# Side-chain changes in a minibinder for a bacterial peptidase S26 domain-containing protein

Target sequence: MFKVFEVSGYSLYPLLKEAERIFCIKVFSFSSLKPLDIVVFYKEPQGLMIKQIKSIDQEQYFVVGTNADSIDSRDFGTISKNEIKYKLLFKF

Starting binder, 74 residues: SFERALKEQIGLDPSQLGDVLAAFEIEDVREAMLFLYDLYRFYRRRGDDAQARRAYALFEAYRMLYERLLAAAQ

Modelled complex:
Amino acid sequence: MFKVFEVSGYSLYPLLKEAERIFCIKVFSFSSLKPLDIVVFYKEPQGLMIKQIKSIDQEQYFVVGTNADSIDSRDFGTISKNEIKYKLLFKF
Amino acid sequence: SFERALKEQIGLDPSQLGDVLAAFEIEDVREAMLFLYDLYRFYRRRGDDAQARRAYALFEAYRMLYERLLAAAQ
Repeated sequence: MFKVFEVSGYSLYPLLKEAERIFCIKVFSFSSLKPLDIVVFYKEPQGLMIKQIKSIDQEQYFVVGTNADSIDSRDFGTISKNEIKYKLLFKF
Repeated sequence: SFERALKEQIGLDPSQLGDVLAAFEIEDVREAMLFLYDLYRFYRRRGDDAQARRAYALFEAYRMLYERLLAAAQ
């Protein structure tokens, strides 16, 4: 239902810095997601990824990192809501 | 206002409250609530008011959810 992750890597630096911890809630069909929300999703072959929602169009989510080297929707396109596993609520 | 806290703090649609309450187990909500209260105490002791207020707001949202789940179980 909730999960704590430790940030590794730099795709969302400086929004999320290495070694920061994030308190996340599971995403359900009834969850409310909006631009600027930070989400955790699964993508082959990378595995679990964390990115920020830049835009939403008809339940398709365009997700980006803040680092220039981020592999995100600019590379693989939008993701659907059912691919999104967690939403960040609090970093600590 | 539970509905506002549910939407603004937890990001769940209050119009689907039945689905919300069915999706959460009381023990999981209690664990999250207690974890957030501990974070609140930690940041308050450090004098980090911004983080303490954020943790407390989220704790309150989970406490309201916990109370609703208890009421529904009775």

The site on this peptidase S26 domain-containing protein is largely hydrophobic. The target's strands present F2, V4, F23, L89, F90 and F92 to the binder's third and fourth helices. A target loop that includes F28, F30, S31 and S32 meets the binder's second helix and the loops on either side of it.

Every structure and effect described here is computed, not measured. Each round makes one change to the current lead, the best design up to that point.

## Round 1: Y62→L

Q: What does Y62→L, in the binder's fourth helix, do to binding?

A: Predicted binding is greatly enhanced. Tyrosine lies against target M1 and F23, whereas leucine meets target F2, which binder F24 now reaches too. The gain may come from removing a polar hydroxyl from an oily patch. This variant becomes the current lead.

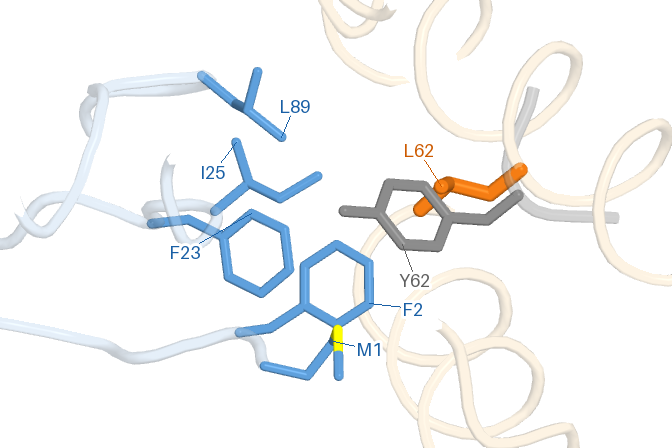
Y62→L near target M1, F2 and F23, with the old side chain gray, the new one orange and target residues blue. In every panel, a dashed line is a polar contact in that particular model; a bond that most other predictions lack is treated as absent in the text.

## Round 2: Y43→I

Q: Claim: Y43→I, in the third helix, improves on the current lead. Agree or disagree?

A: Disagree; the two are predicted to be about equal. Isoleucine keeps tyrosine's contact with target F90 but loses F92, while binder A32 and L58 pick up target F23. An aromatic ring seems optional here. The lead keeps Y43.

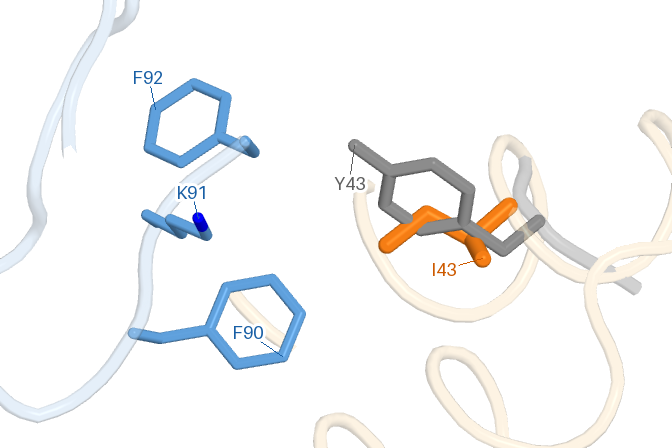
Y43→I beside target F90, K91 and F92.

## Round 3: D28→S

Q: Does D28→S, in the third helix, leave binding intact?

A: Yes, modelled binding is essentially untouched. Both side chains rest against target M1, so aspartate's negative charge appears to contribute little. The change is not kept.

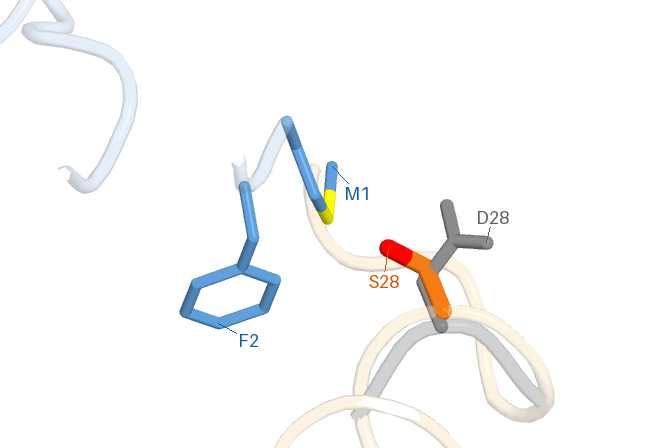
D28→S beside target M1 and F2.

## Round 4: Q51→M

Q: Could you check whether Q51→M, in the fourth helix, gives the target a stronger partner?

A: It gives a weaker one, by prediction. Glutamine touches target F90 and hydrogen-bonds to the backbone of target K91. Methionine preserves the F90 contact but has no amide, and the missing hydrogen bond is the likely cost. Q51 stays.

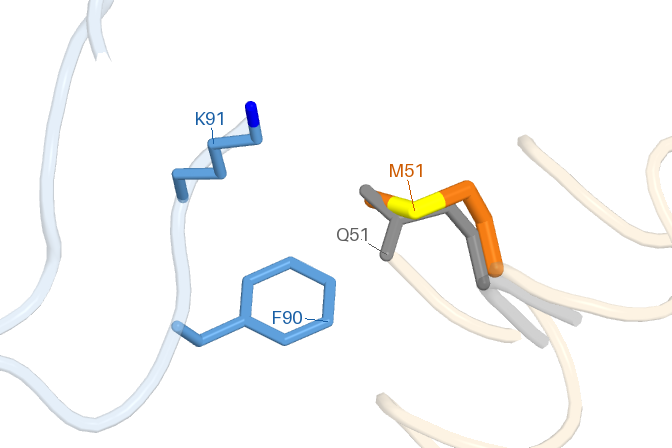
Q51→M with target F90 and K91.

## Round 5: D13→M

Q: Would the binder bind better or worse after D13→M, in the loop before its second helix?

A: Worse, according to the prediction. The backbone of D13 hydrogen-bonds to that of target F30, while methionine only grazes target F30 and S32. Binder L58 also loses target F90, although binder A32 gains target F23. Aspartate often stabilises turns, and may hold this loop in the shape that backbone pairing needs. D13 stays.

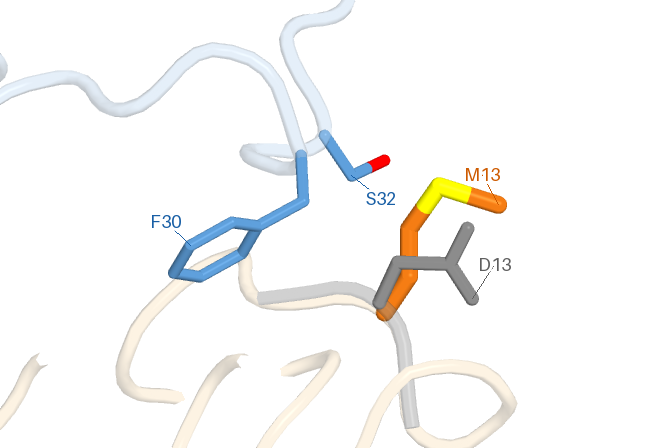
D13→M with target F30 and S32.

## Round 6: G11→K

Q: Suppose you are deciding whether to order the loop variant G11→K. Does it bind better or worse than the current lead?

A: Far worse; predicted binding drops sharply. Glycine forms a backbone hydrogen bond with target S32, whereas lysine merely brushes target S32 and K87. Binder L12, A23 and F24 all lose contacts, and new ones, including a hydrogen bond from binder Q16 to the target F30 backbone, do not compensate. Glycine allows backbone angles that other residues resist, and the loop probably depends on that freedom. G11 stays.

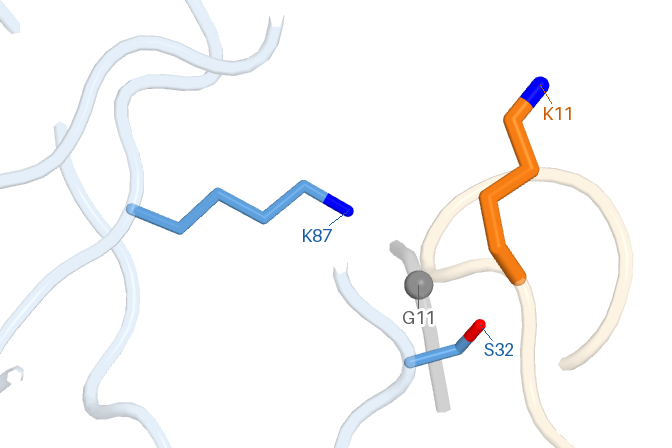
G11→K with target S32 and K87.

## Round 7: A23→T

Q: How would you summarise the effect of A23→T, in the second helix?

A: Computed binding is about the same. Threonine sits against target F28 and F30 just as alanine does. Binder F24 gains target F30, and binder L12 loses target S31. There seems to be room for a slightly larger side chain, but no reward. The lead keeps A23.

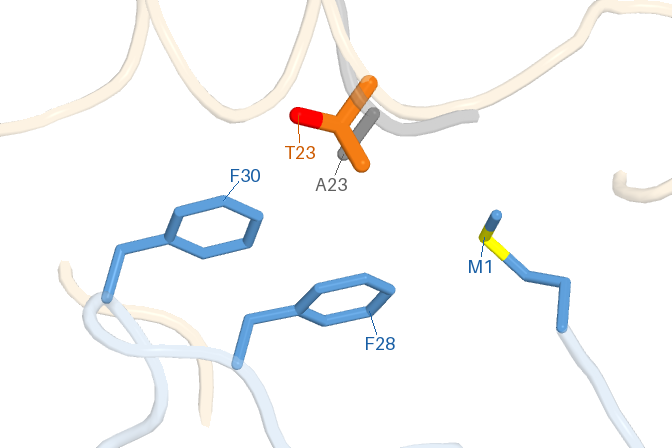
A23→T near target M1, F28 and F30.

## Round 8: L39→P

Q: Claim: L39→P, in the third helix, makes a better binder. Agree or disagree?

A: Disagree; it is expected to bind about equally. Proline retains leucine's contacts with target F90 and F92, though binder Y43 loses F92 and binder L58 loses F90. Proline usually strains a helix, and the contacts do not explain why it escapes a penalty here. The lead keeps L39.

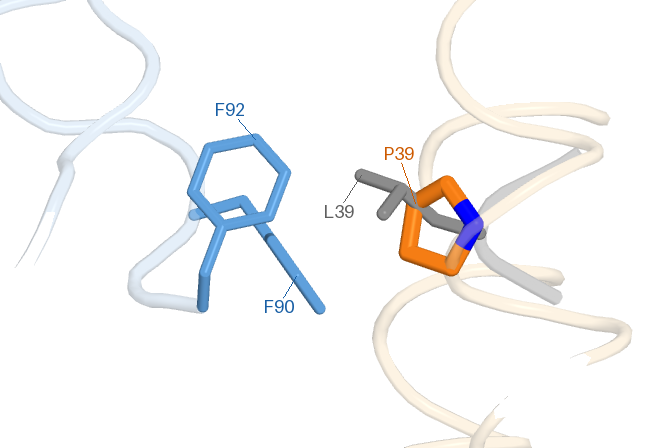
L39→P beside target F90 and F92.

## Round 9: L62→V

Q: Does binding hold up after L62→V?

A: Yes, it is predicted to be much the same. The shorter valine gives up target F2 and has no consistent contact with the target. This suggests that round 1 owes more to removing tyrosine than to leucine's own packing. L62 stays.

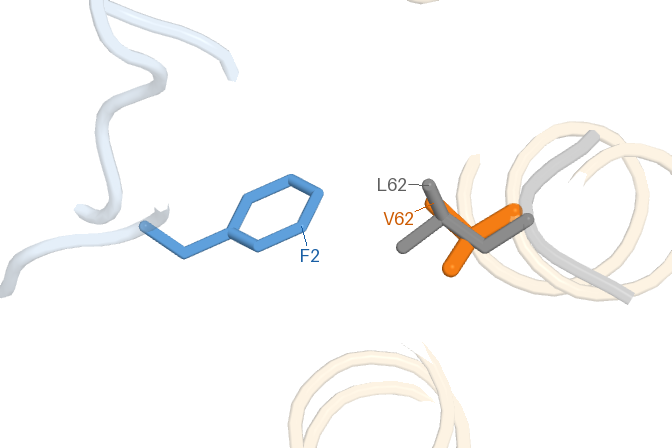
L62→V with target F2.

## Round 10: L12→A

Q: Does the loop change L12→A offer the target a stronger partner than the current lead?

A: No, the modelled partner is weaker. Leucine lies against target F30 and S31, while alanine reaches only F30. Binder D19 also loses F30, although binder I10 and F24 gain target I25 and F30, respectively. A methyl group probably covers this part of the target loop too thinly. L12 stays.

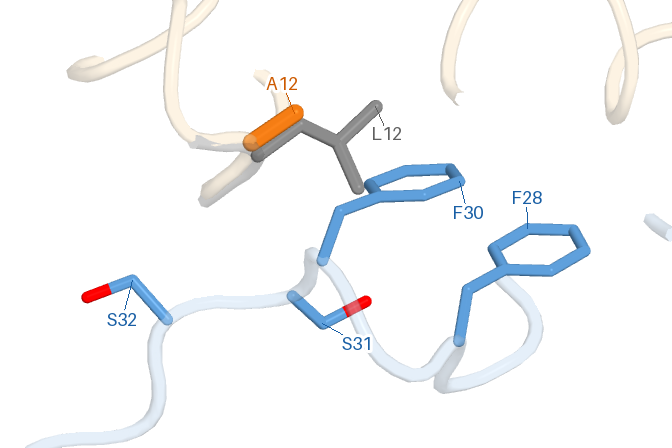
L12→A near target F28, F30, S31 and S32.

## Round 11: L36→I

Q: Is binding better or worse after L36→I, in the third helix?

A: Better, in the prediction. Both isomers contact target F23, and binder A32 now joins them on that ring. Isoleucine branches closer to the backbone, which may let the helix settle more snugly there. The change is carried into the new lead.

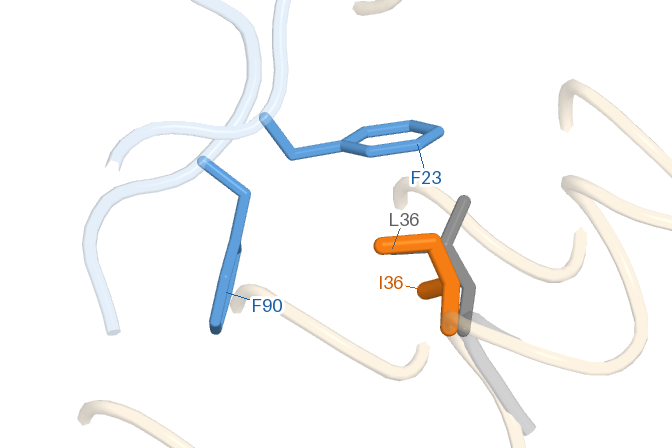
L36→I with target F23 and F90.

## Round 12: D28→S alongside I36

Q: You are considering an order for D28→S on the new lead. Does it bind better or worse?

A: Neither; it is expected to be about the same. Aspartate and serine alike now only skim target M1 and F2, which fits a position at the rim of the interface. D28 stays.

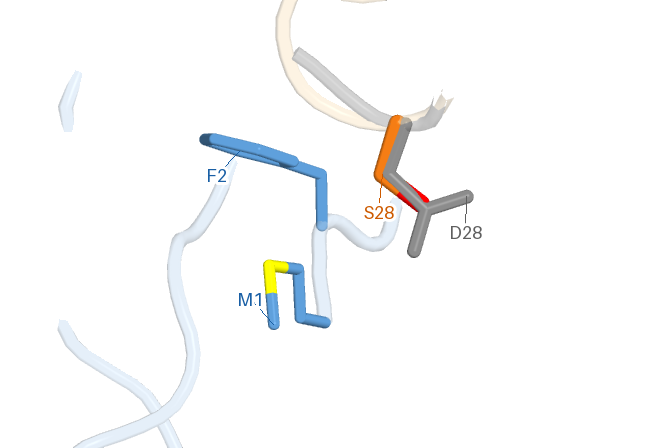
D28→S near target M1 and F2.

## Round 13: I36→M

Q: What is the consequence of I36→M for binding?

A: Predicted binding is essentially unaltered. The longer methionine keeps target F23 and extends to F90, while binder F35 loses target V4. The gain and loss may cancel. The lead keeps I36.

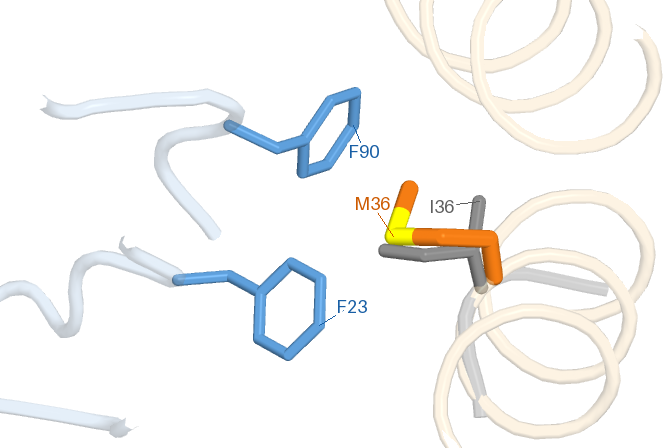
I36→M with target F23 and F90.

## Round 14: L12→R

Q: Claim: L12→R outperforms the current lead. Agree or disagree?

A: Disagree; it is predicted to bind far worse. Leucine rests on target F30 and S31, but the arginine variant cannot be placed reliably on the target, so its contacts are unknown. A long, charged side chain plausibly suits this spot poorly. Together with the alanine result, this points to a need for hydrophobic bulk. L12 stays.

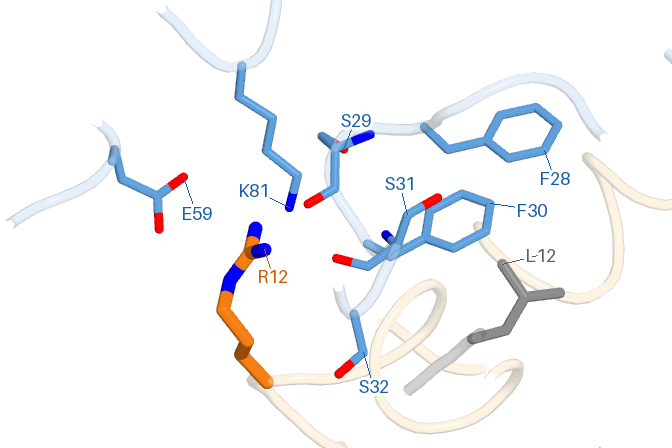
L12→R laid onto the earlier design's pose, near target F28, S29, F30, S31 and S32.

## Round 15: L62→F

Q: Is binding preserved after L62→F?

A: Yes, computed binding hardly moves. Phenylalanine keeps target F2 and adds F23 and L89, while binder A32 loses target F23 and binder F35 loses target V4. Since a ring is tolerated, tyrosine's hydroxyl looks the likelier liability in the starting design. L62 stays.

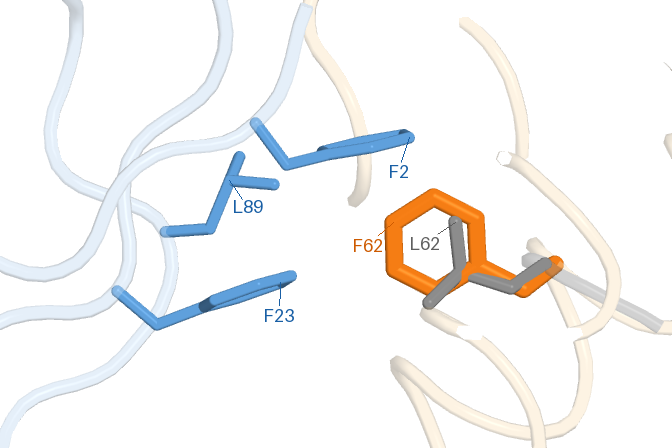
L62→F with target F2, F23 and L89.

## Round 16: L65→F

Q: Can you work out whether L65→F, in the fourth helix, makes a stronger partner?

A: It does, by prediction. Neither side chain makes lasting contact with the target. Elsewhere, binder F24 gains target F30, while binder L12 and R54 lose target S31 and F90, respectively. These shifts do not clearly explain the gain, though altered packing within the binder is one possibility. The change joins the lead.

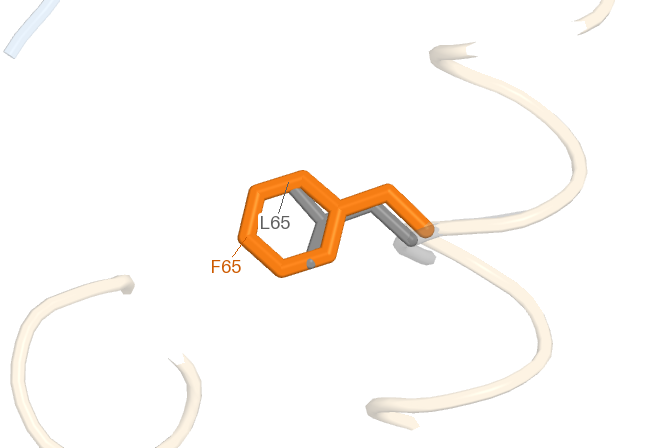
L65→F, with no target residue close enough to be drawn.

## Round 17: F24→L

Q: Would binding be better or worse with F24→L, in the loop after the second helix?

A: Far worse, according to the prediction. Phenylalanine nestles among target M1, F2, I25, F28 and F30, linking the strand surface to the target loop. The leucine variant has no dependable modelled placement, so its contacts cannot be compared. Leucine is also hydrophobic, which suggests that the ring's size and flat shape matter. F24 stays.

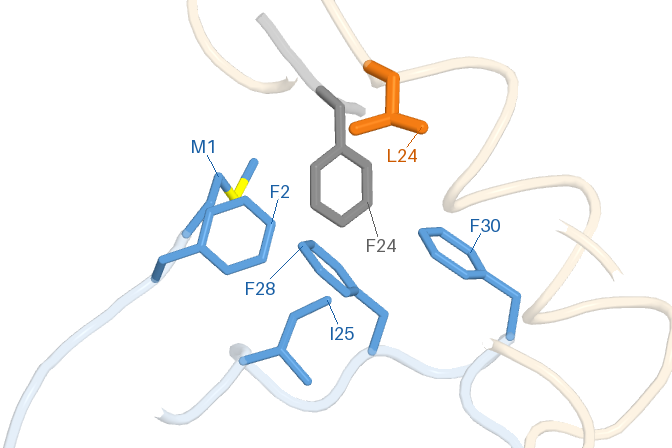
F24→L laid onto the earlier design's pose, among target M1, F2, I25, F28 and F30.

## The resulting design

The best design overall is the lead from round 16. It carries Y62→L, L36→I and L65→F, has a confidently modelled interface, and is predicted to bind far better than the starting binder.

Final sequence: SFERALKEQIGLDPSQLGDVLAAFEIEDVREAMLFIYDLYRFYRRRGDDAQARRAYALFEALRMFYERLLAAAQ

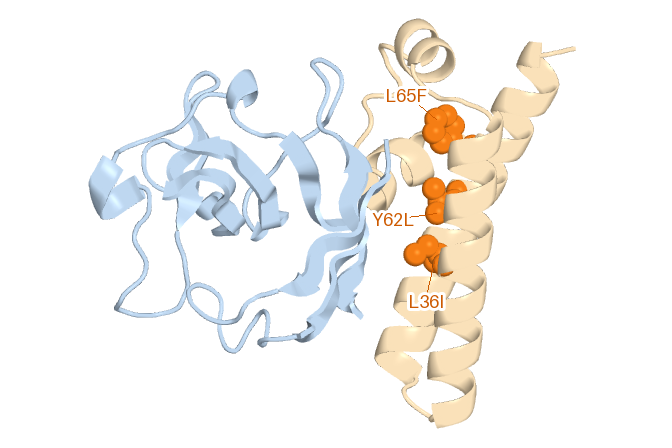
The whole final complex, with the target pale blue, the binder pale orange and the side chains from Y62→L, L36→I and L65→F as orange spheres.

## What this target wants from a binder

At the target loop, the predictions favor backbone pairing supported by hydrophobic cover. That means glycine at binder position 11 and aspartate at 13, bonded through their backbones to target S32 and F30, with leucine between them. They also favor phenylalanine at binder position 24, spanning the target's loop and strands.

Over the strands, they favor a nonpolar helical face. Isoleucine or methionine at binder position 36 suits target F23, which binder A32 and F35 also contact. Binder L39, Y43, A55 and L58 gather around target F90, and glutamine at binder position 51 adds a hydrogen bond to the target K91 backbone. Binder position 62 accepts leucine, valine or phenylalanine, and phenylalanine is preferred to leucine at 65, apparently indirectly. Binder positions 23, 28, 39 and 43 tolerate the substitutions tried, without benefit.

The predictions argue against tyrosine at binder position 62, alanine or arginine at 12, leucine at 24, and changes that give up the hydrogen bonds at 11, 13 or 51.